# Side-chain replacements in a nanobody against a Lactococcus nucleotidyltransferase domain-containing protein

The starting design was a 116-residue nanobody modelled against a nucleotidyltransferase domain-containing protein from Lactococcus. Both chains are numbered sequentially, without an antibody numbering scheme.

Target: MILTIEEITKKVAPIAKKYNLKEVYLFGSYARGEAREDSDIDLLYVKFDNSMSLTTKYMLLDELEDSLGKKVDLVSLQAFVMNKKVPGTDEILENIEQEREEIYAA

Starting design: QVQLQESGGGLVQAGGSLRLSCAASGNTEHISFMGWYRQAPGKEREFVAGILLGITLYADSVKGRFTISRDNAKNTVYLQMNSLKPEDTAVYYCAAFDSITGEYYWGQGTQVTVSS

Folding the sequences together gives this model.
Amino acid sequence: MILTIEEITKKVAPIAKKYNLKEVYLFGSYARGEAREDSDIDLLYVKFDNSMSLTTKYMLLDELEDSLGKKVDLVSLQAFVMNKKVPGTDEILENIEQEREEIYAA
Amino acid sequence: QVQLQESGGGLVQAGGSLRLSCAASGNTEHISFMGWYRQAPGKEREFVAGILLGITLYADSVKGRFTISRDNAKNTVYLQMNSLKPEDTAVYYCAAFDSITGEYYWGQGTQVTVSS
Repeated sequence: MILTIEEITKKVAPIAKKYNLKEVYLFGSYARGEAREDSDIDLLYVKFDNSMSLTTKYMLLDELEDSLGKKVDLVSLQAFVMNKKVPGTDEILENIEQEREEIYAA
Repeated sequence: QVQLQESGGGLVQAGGSLRLSCAASGNTEHISFMGWYRQAPGKEREFVAGILLGITLYADSVKGRFTISRDNAKNTVYLQMNSLKPEDTAVYYCAAFDSITGEYYWGQGTQVTVSS
């Protein structure tokens, strides 16, 4: 139905460790305490220095959705900000940082 | 693998309104950002408005005059432009970001011309 931040943290932690993630943040309606029954879970992640293959990204997404029982919107913070050809990315990132909740750190 | 189809541009007098639409098709399941940029002649492309996972953002120059919205079921964003000024004249480009592949997609652009 509507998960708590504690439940999300408990389910995400072993998956984040399995995939060697550095940090995972919750944001959006769940981070604001405004989630509804049909809300997706919005996650940002940071990896250590190596790129993750596309296949591995889909496996990570699938495992998160299976464990949480909800649709997950998954964003690599590094991929989003590394594309400096898109003006305004720093402003968007600053707003995300103001709204995010850290739920995992390696 | 994502196509963006823009519509709604045109010629309007200062103080008038226009509504832009941009529909995304193709592999849209992981499009986490959709938004609008604009480029006036002789200037660099600049951010206008966007939505990242439900978070709406506006450039200072359009805040209070423009409203962005998204129909998630249709993967379509709309830009309602009110109180238009001649300085809003530009080609407006729709942009989308796929959070899994890390790719950005751009529309062909639609001309907005605001006459004084």

The binder's F33 (CDR1), L52 (CDR2), F97 and Y104 (both CDR3) surrounded the target's helical F80. CDR2 also reached target F27, D42, D73 and the helix spanning I92 to E99. CDR3 extended to target K57, Y58 and the strand bearing L74 and V75, while framework Y37 met the target's V86–P87 loop.

All structures and binding effects described here came from computation, not measurement. Each candidate was compared with the parent sequence, the best design up to that point.

## S99D

Binder S99 hydrogen-bonded to the target's L74 backbone and rested against V75. In our computational screen, S99D was predicted to weaken binding. No reliable pose emerged, but a carboxylate so near target D73 may have been repelled.

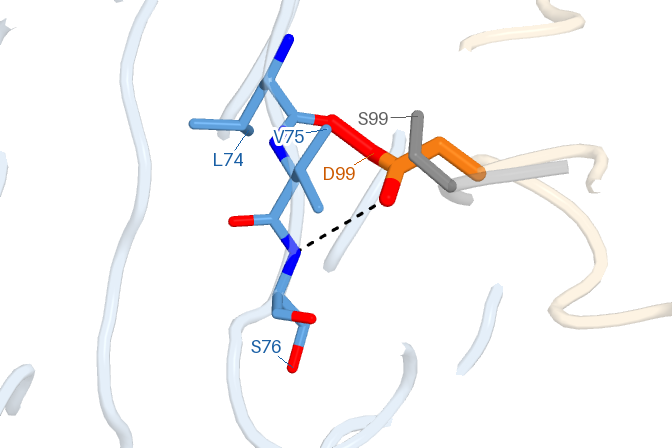
S99D beside target L74, V75 and S76, with the old side chain gray, the new one orange and target residues blue. Dashes in these pictures mark polar contacts in a single prediction; some don't hold up in repeat predictions, and the text doesn't count them.

## L53N and Y104L

Binder L53 contacted target F27, D42 and D73, and binder Y104 lay against F80 and V86. With both replacements, engagement was expected to be impaired. The pose was uncertain, and although both changes plausibly sacrificed nonpolar contact, neither could be blamed individually.

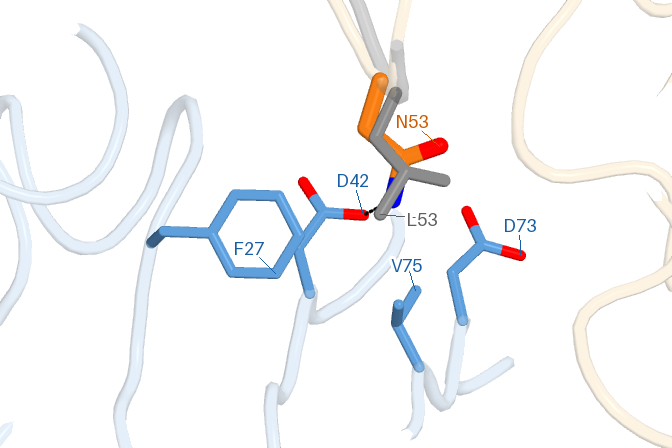
L53N with target F27, D42, D73 and V75.

## L52P

Binder L52 touched target F80 and I96. The proline candidate was predicted to fall far behind the parent sequence. It could not be placed reliably; proline may have distorted CDR2 while removing leucine's hydrophobic reach.

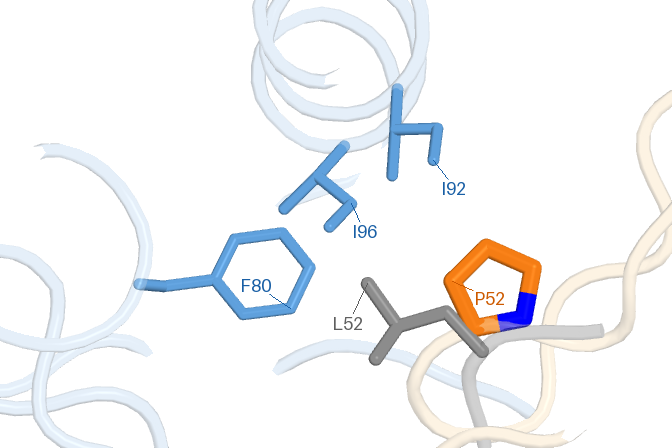
L52P with target F80, I92 and I96.

## L57M

Binder L57 leaned on the target helix at I92 and N95. L57M was predicted to strengthen binding and was carried forward. Methionine kept the same partners, so the contacts left the gain unexplained, though its flexible chain may have fitted the helix better.

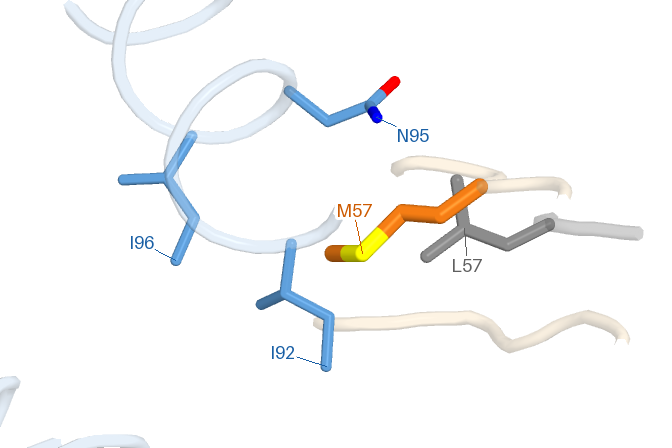
L57M with target I92, N95 and I96.

## T56L

Binder T56, in CDR2, only grazed target N95. With leucine there, engagement was expected to be roughly preserved, and the parent sequence stood. Leucine was equally peripheral, which probably gave its added bulk little to do.

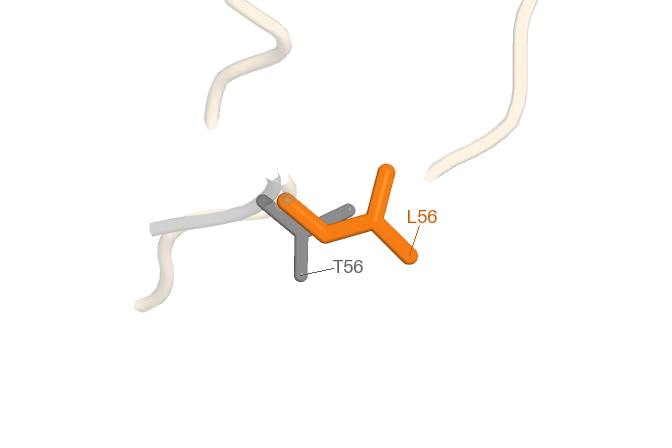
T56L, with no target residue close enough to be drawn.

## H30L and S99H

Binder H30, in CDR1, brushed target Y58 and L61, while S99 held the L74 backbone and touched V75. This candidate was predicted to come out far behind the parent sequence. No dependable pose was found. Histidine may have crowded the strand, but H30L could also have contributed.

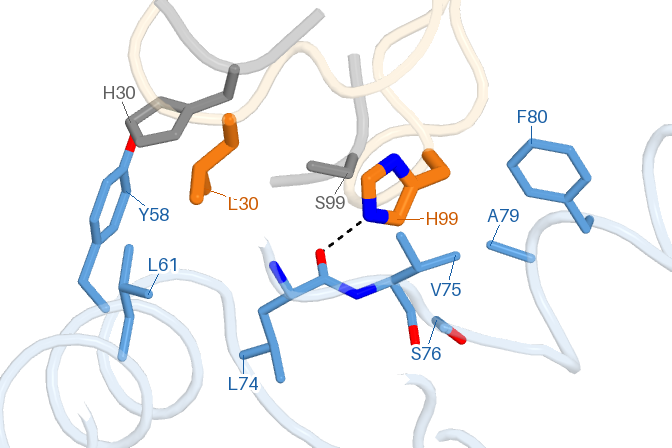
H30L and S99H with target residues including Y58, L61, L74 and V75.

## I55N

Binder I55, in CDR2, contacted target F27 and E99. I55N was predicted to leave binding about unchanged and was not retained. Asparagine hydrogen-bonded to E99, and binder F33 reached target I92, perhaps offsetting the lost contact with F27.

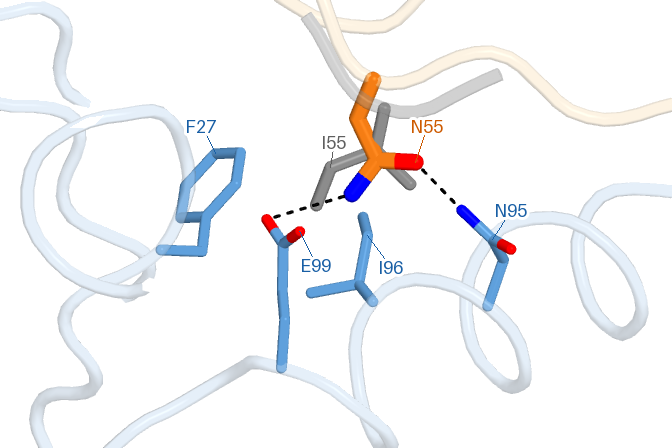
I55N with target F27, N95, I96 and E99.

## F33Y

Binder F33 sat against target F80. Engagement was expected to be largely preserved with tyrosine, and the parent sequence stayed. Y33 kept F80 and added I92, suggesting that the shared aromatic ring mattered more than the hydroxyl.

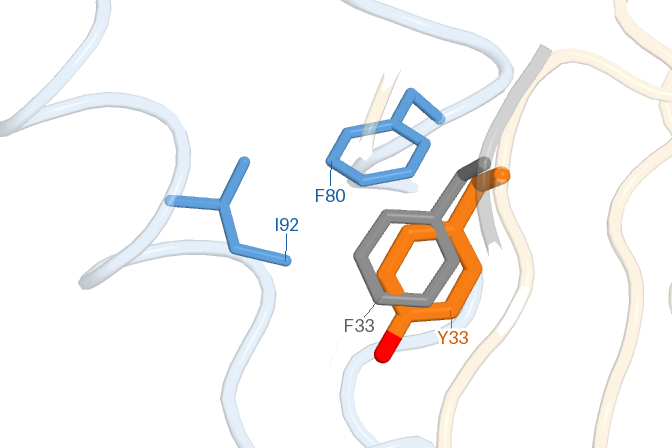
F33Y with target F80 and I92.

## S32A and F33I

Binder S32, in CDR1, skimmed target V75, and F33 met F80. The double replacement was predicted to trail the parent sequence by a wide margin. Its pose was unresolved. Losing the ring that tyrosine had conserved was a plausible cause, although S32A was never examined alone.

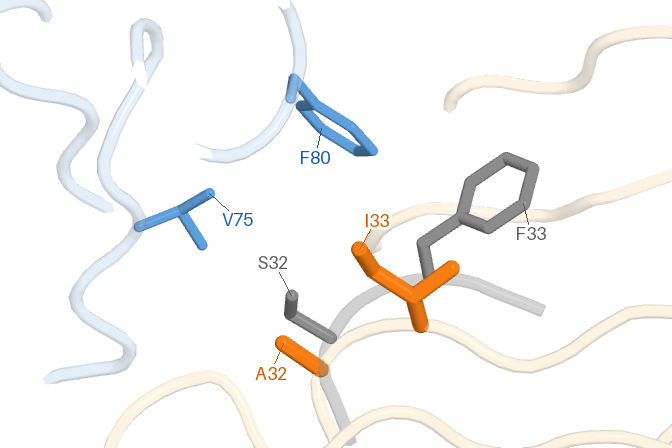
S32A and F33I with target V75 and F80.

## Y104F

In the parent sequence, binder Y104 contacted target F80 and V86 and hydrogen-bonded to the F80 backbone. The screen predicted weaker binding for Y104F. Phenylalanine retained both neighbours and added N83 but lost the hydrogen bond, implying that the hydroxyl helped secure the ring.

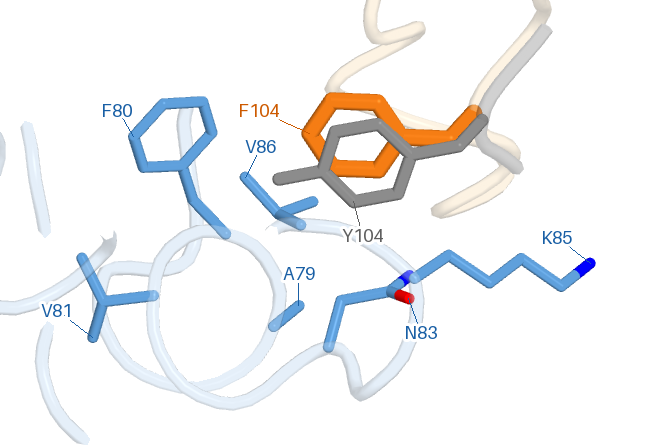
Y104F with target residues including F80, N83 and V86.

## T56S and F97L

Binder T56 lay at the margin of target N95, whereas F97 pressed against A79 and F80. Together, these replacements were expected to impair engagement severely. No trustworthy pose resulted. The more closely engaged F97 was the likelier source, though the pairing left this open.

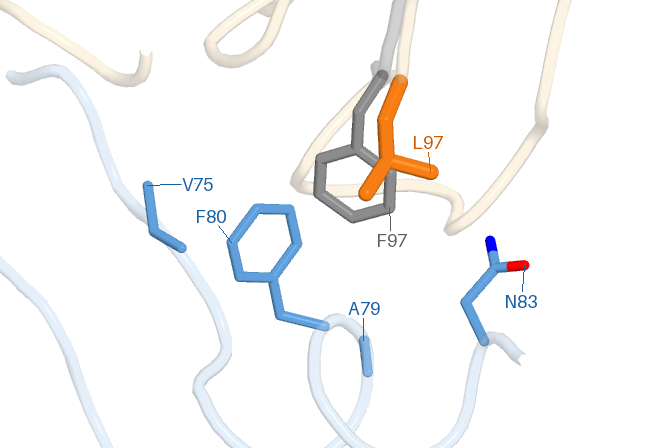
F97L with target V75, A79, F80 and N83.

## L53R and G102E

Binder L53 faced target F27, D42 and D73, while G102, in CDR3, made no stable contact. The candidate was predicted to come out ahead and became the parent sequence.

R53 kept leucine's partners and formed a salt bridge with D73. E102 formed a salt bridge with target K57, touched A79 and made a backbone hydrogen bond to K85. Binder framework W106 also reached target V86. Each new charge met an opposite one, a likely benefit that could not be apportioned between the replacements.

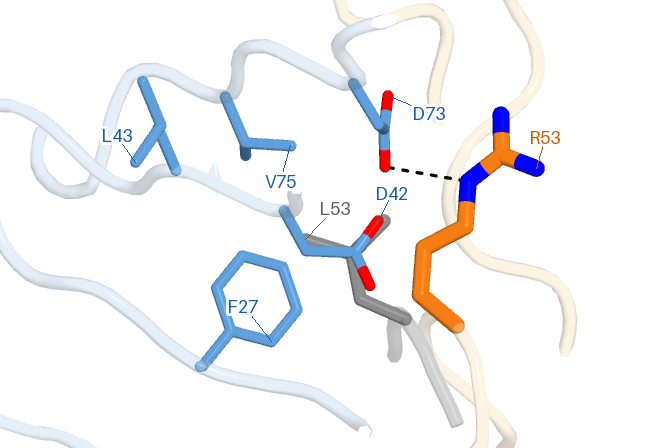
L53R with target residues including F27, D42 and D73.

## S99L

Binder S99 still hydrogen-bonded to the target's L74 backbone beside V75. S99L was predicted to weaken binding greatly. Leucine touched both residues without the hydrogen bond, and binder Y37 lost its bond to the target's P87 backbone. Together with the aspartate and histidine candidates, this suggested a site suited to a small, neutral hydrogen-bonding group.

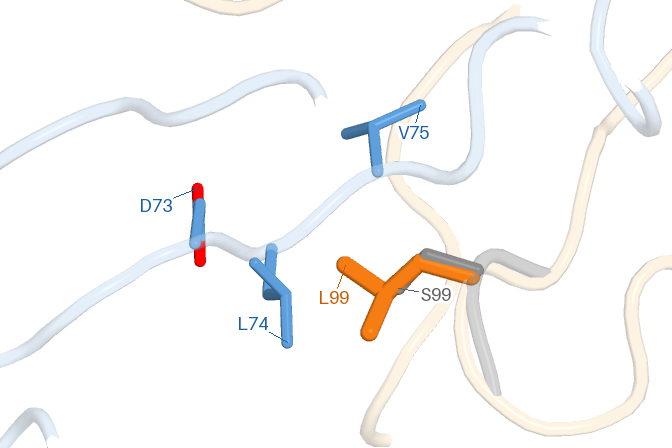
S99L with target D73, L74 and V75.

## F33Y and I100M

Binder F33 contacted target F80, and I100 touched Y58 while hydrogen-bonding through its backbone to K57. Engagement was expected to be enhanced, and both replacements were kept.

Y33 remained on F80. M100 preserved the backbone bond and spread across K57, Y58 and L61, although binder Y37 lost its hydrogen bond to target P87. Since F33Y alone had made little difference, methionine's longer reach was the likelier explanation, but I100M was not isolated.

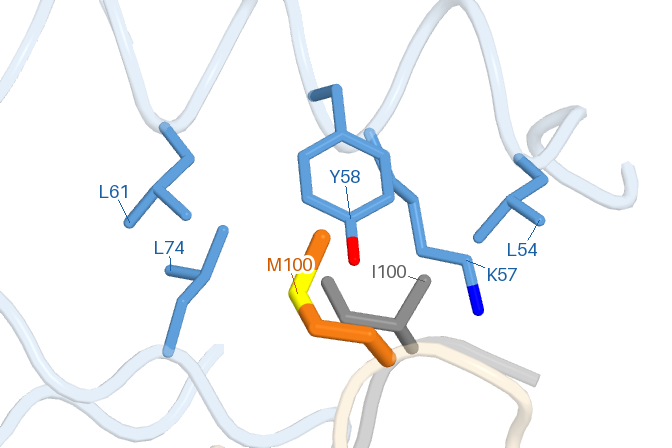
I100M with target residues including K57, Y58 and L61.

## T56L in the updated parent sequence

Binder T56 still only brushed target N95. Here the leucine candidate was predicted to outperform the parent sequence and was carried forward. L56 remained marginal, while binder framework R45 gained contact with target P87. Local contacts did not explain the difference from the earlier attempt; an indirect shift in seating was possible.

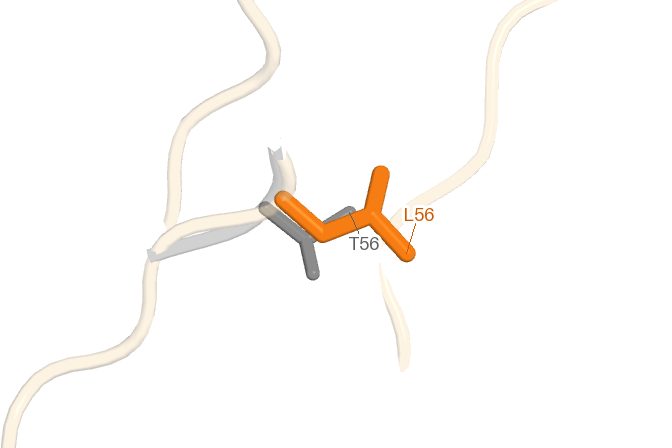
T56L in the updated parent sequence, with no target residue near enough to be drawn.

## F97I

Binder F97 covered target A79 and F80. The screen predicted much weaker binding for F97I. Isoleucine kept only F80. Elsewhere, binder H30, Y33 and Y37 gained interactions, but R45 left target P87, framework F47 left I92, and S99 lost a backbone bond to K57. As the leucine candidate had hinted, a smaller aliphatic group apparently could not substitute for the ring.

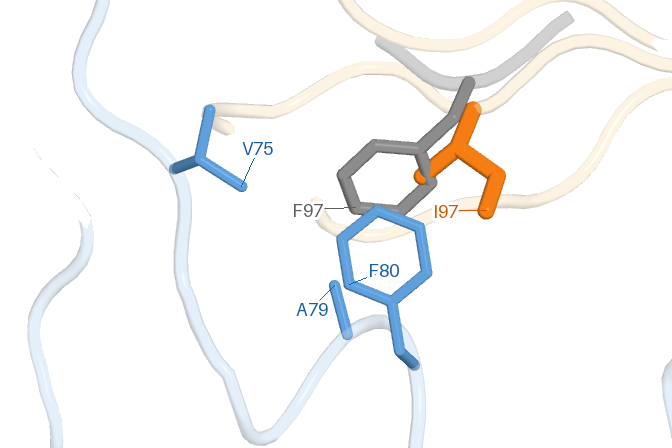
F97I with target V75, A79 and F80.

## Y104A

Binder Y104 contacted target F80, K85 and V86 and hydrogen-bonded to the F80 backbone. With alanine, engagement was expected to be severely impaired. Only the K85 contact survived. Binder Y33 and Y37 gained interactions, while R45, F47 and S99 lost the same ones as with F97I. The larger predicted penalty than for Y104F suggested that ring and hydroxyl both contributed.

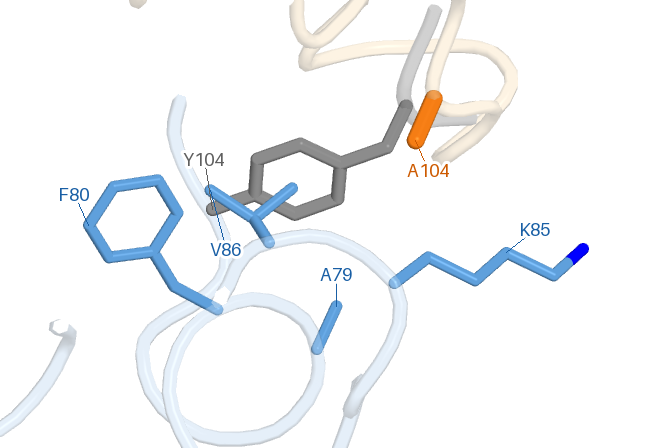
Y104A with target A79, F80, K85 and V86.

## The resulting design

The best design carried F33Y, L53R, T56L, L57M, I100M and G102E. Its interface was modelled with confidence, and it was predicted to bind far better than the starting design.

Final design: QVQLQESGGGLVQAGGSLRLSCAASGNTEHISYMGWYRQAPGKEREFVAGILRGILMYADSVKGRFTISRDNAKNTVYLQMNSLKPEDTAVYYCAAFDSMTEEYYWGQGTQVTVSS

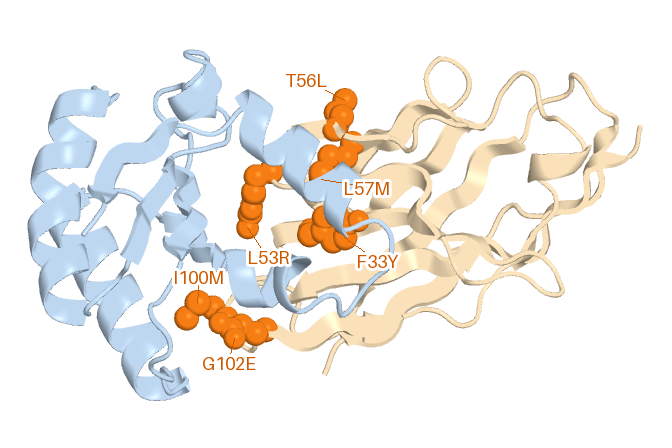
The final complex, with the target pale blue, the binder pale orange and side chains differing from the start as orange spheres.

## What the target favored

The predictions favored enclosing target F80 with an aromatic residue at binder position 33, leucine at 52, phenylalanine at 97 and tyrosine at 104. Position 99 suited serine, which in the final model hydrogen-bonded to target D73 and, through the backbone, to K57.

Around this core, the preferred designs placed methionine at binder 57 against target I92 and N95, and at 100 against K57, Y58 and L61. They also paired binder R53 with target D73 and binder E102 with target K57, although these replacements and M100 were assessed only in combinations. Binder position 55 tolerated isoleucine or asparagine, and leucine at 56 helped only in the later background.

The predictions argued against proline at binder 52, charge or bulk at 99, removing the hydroxyl at 104, and exchanging the rings around target F80 for smaller aliphatic side chains.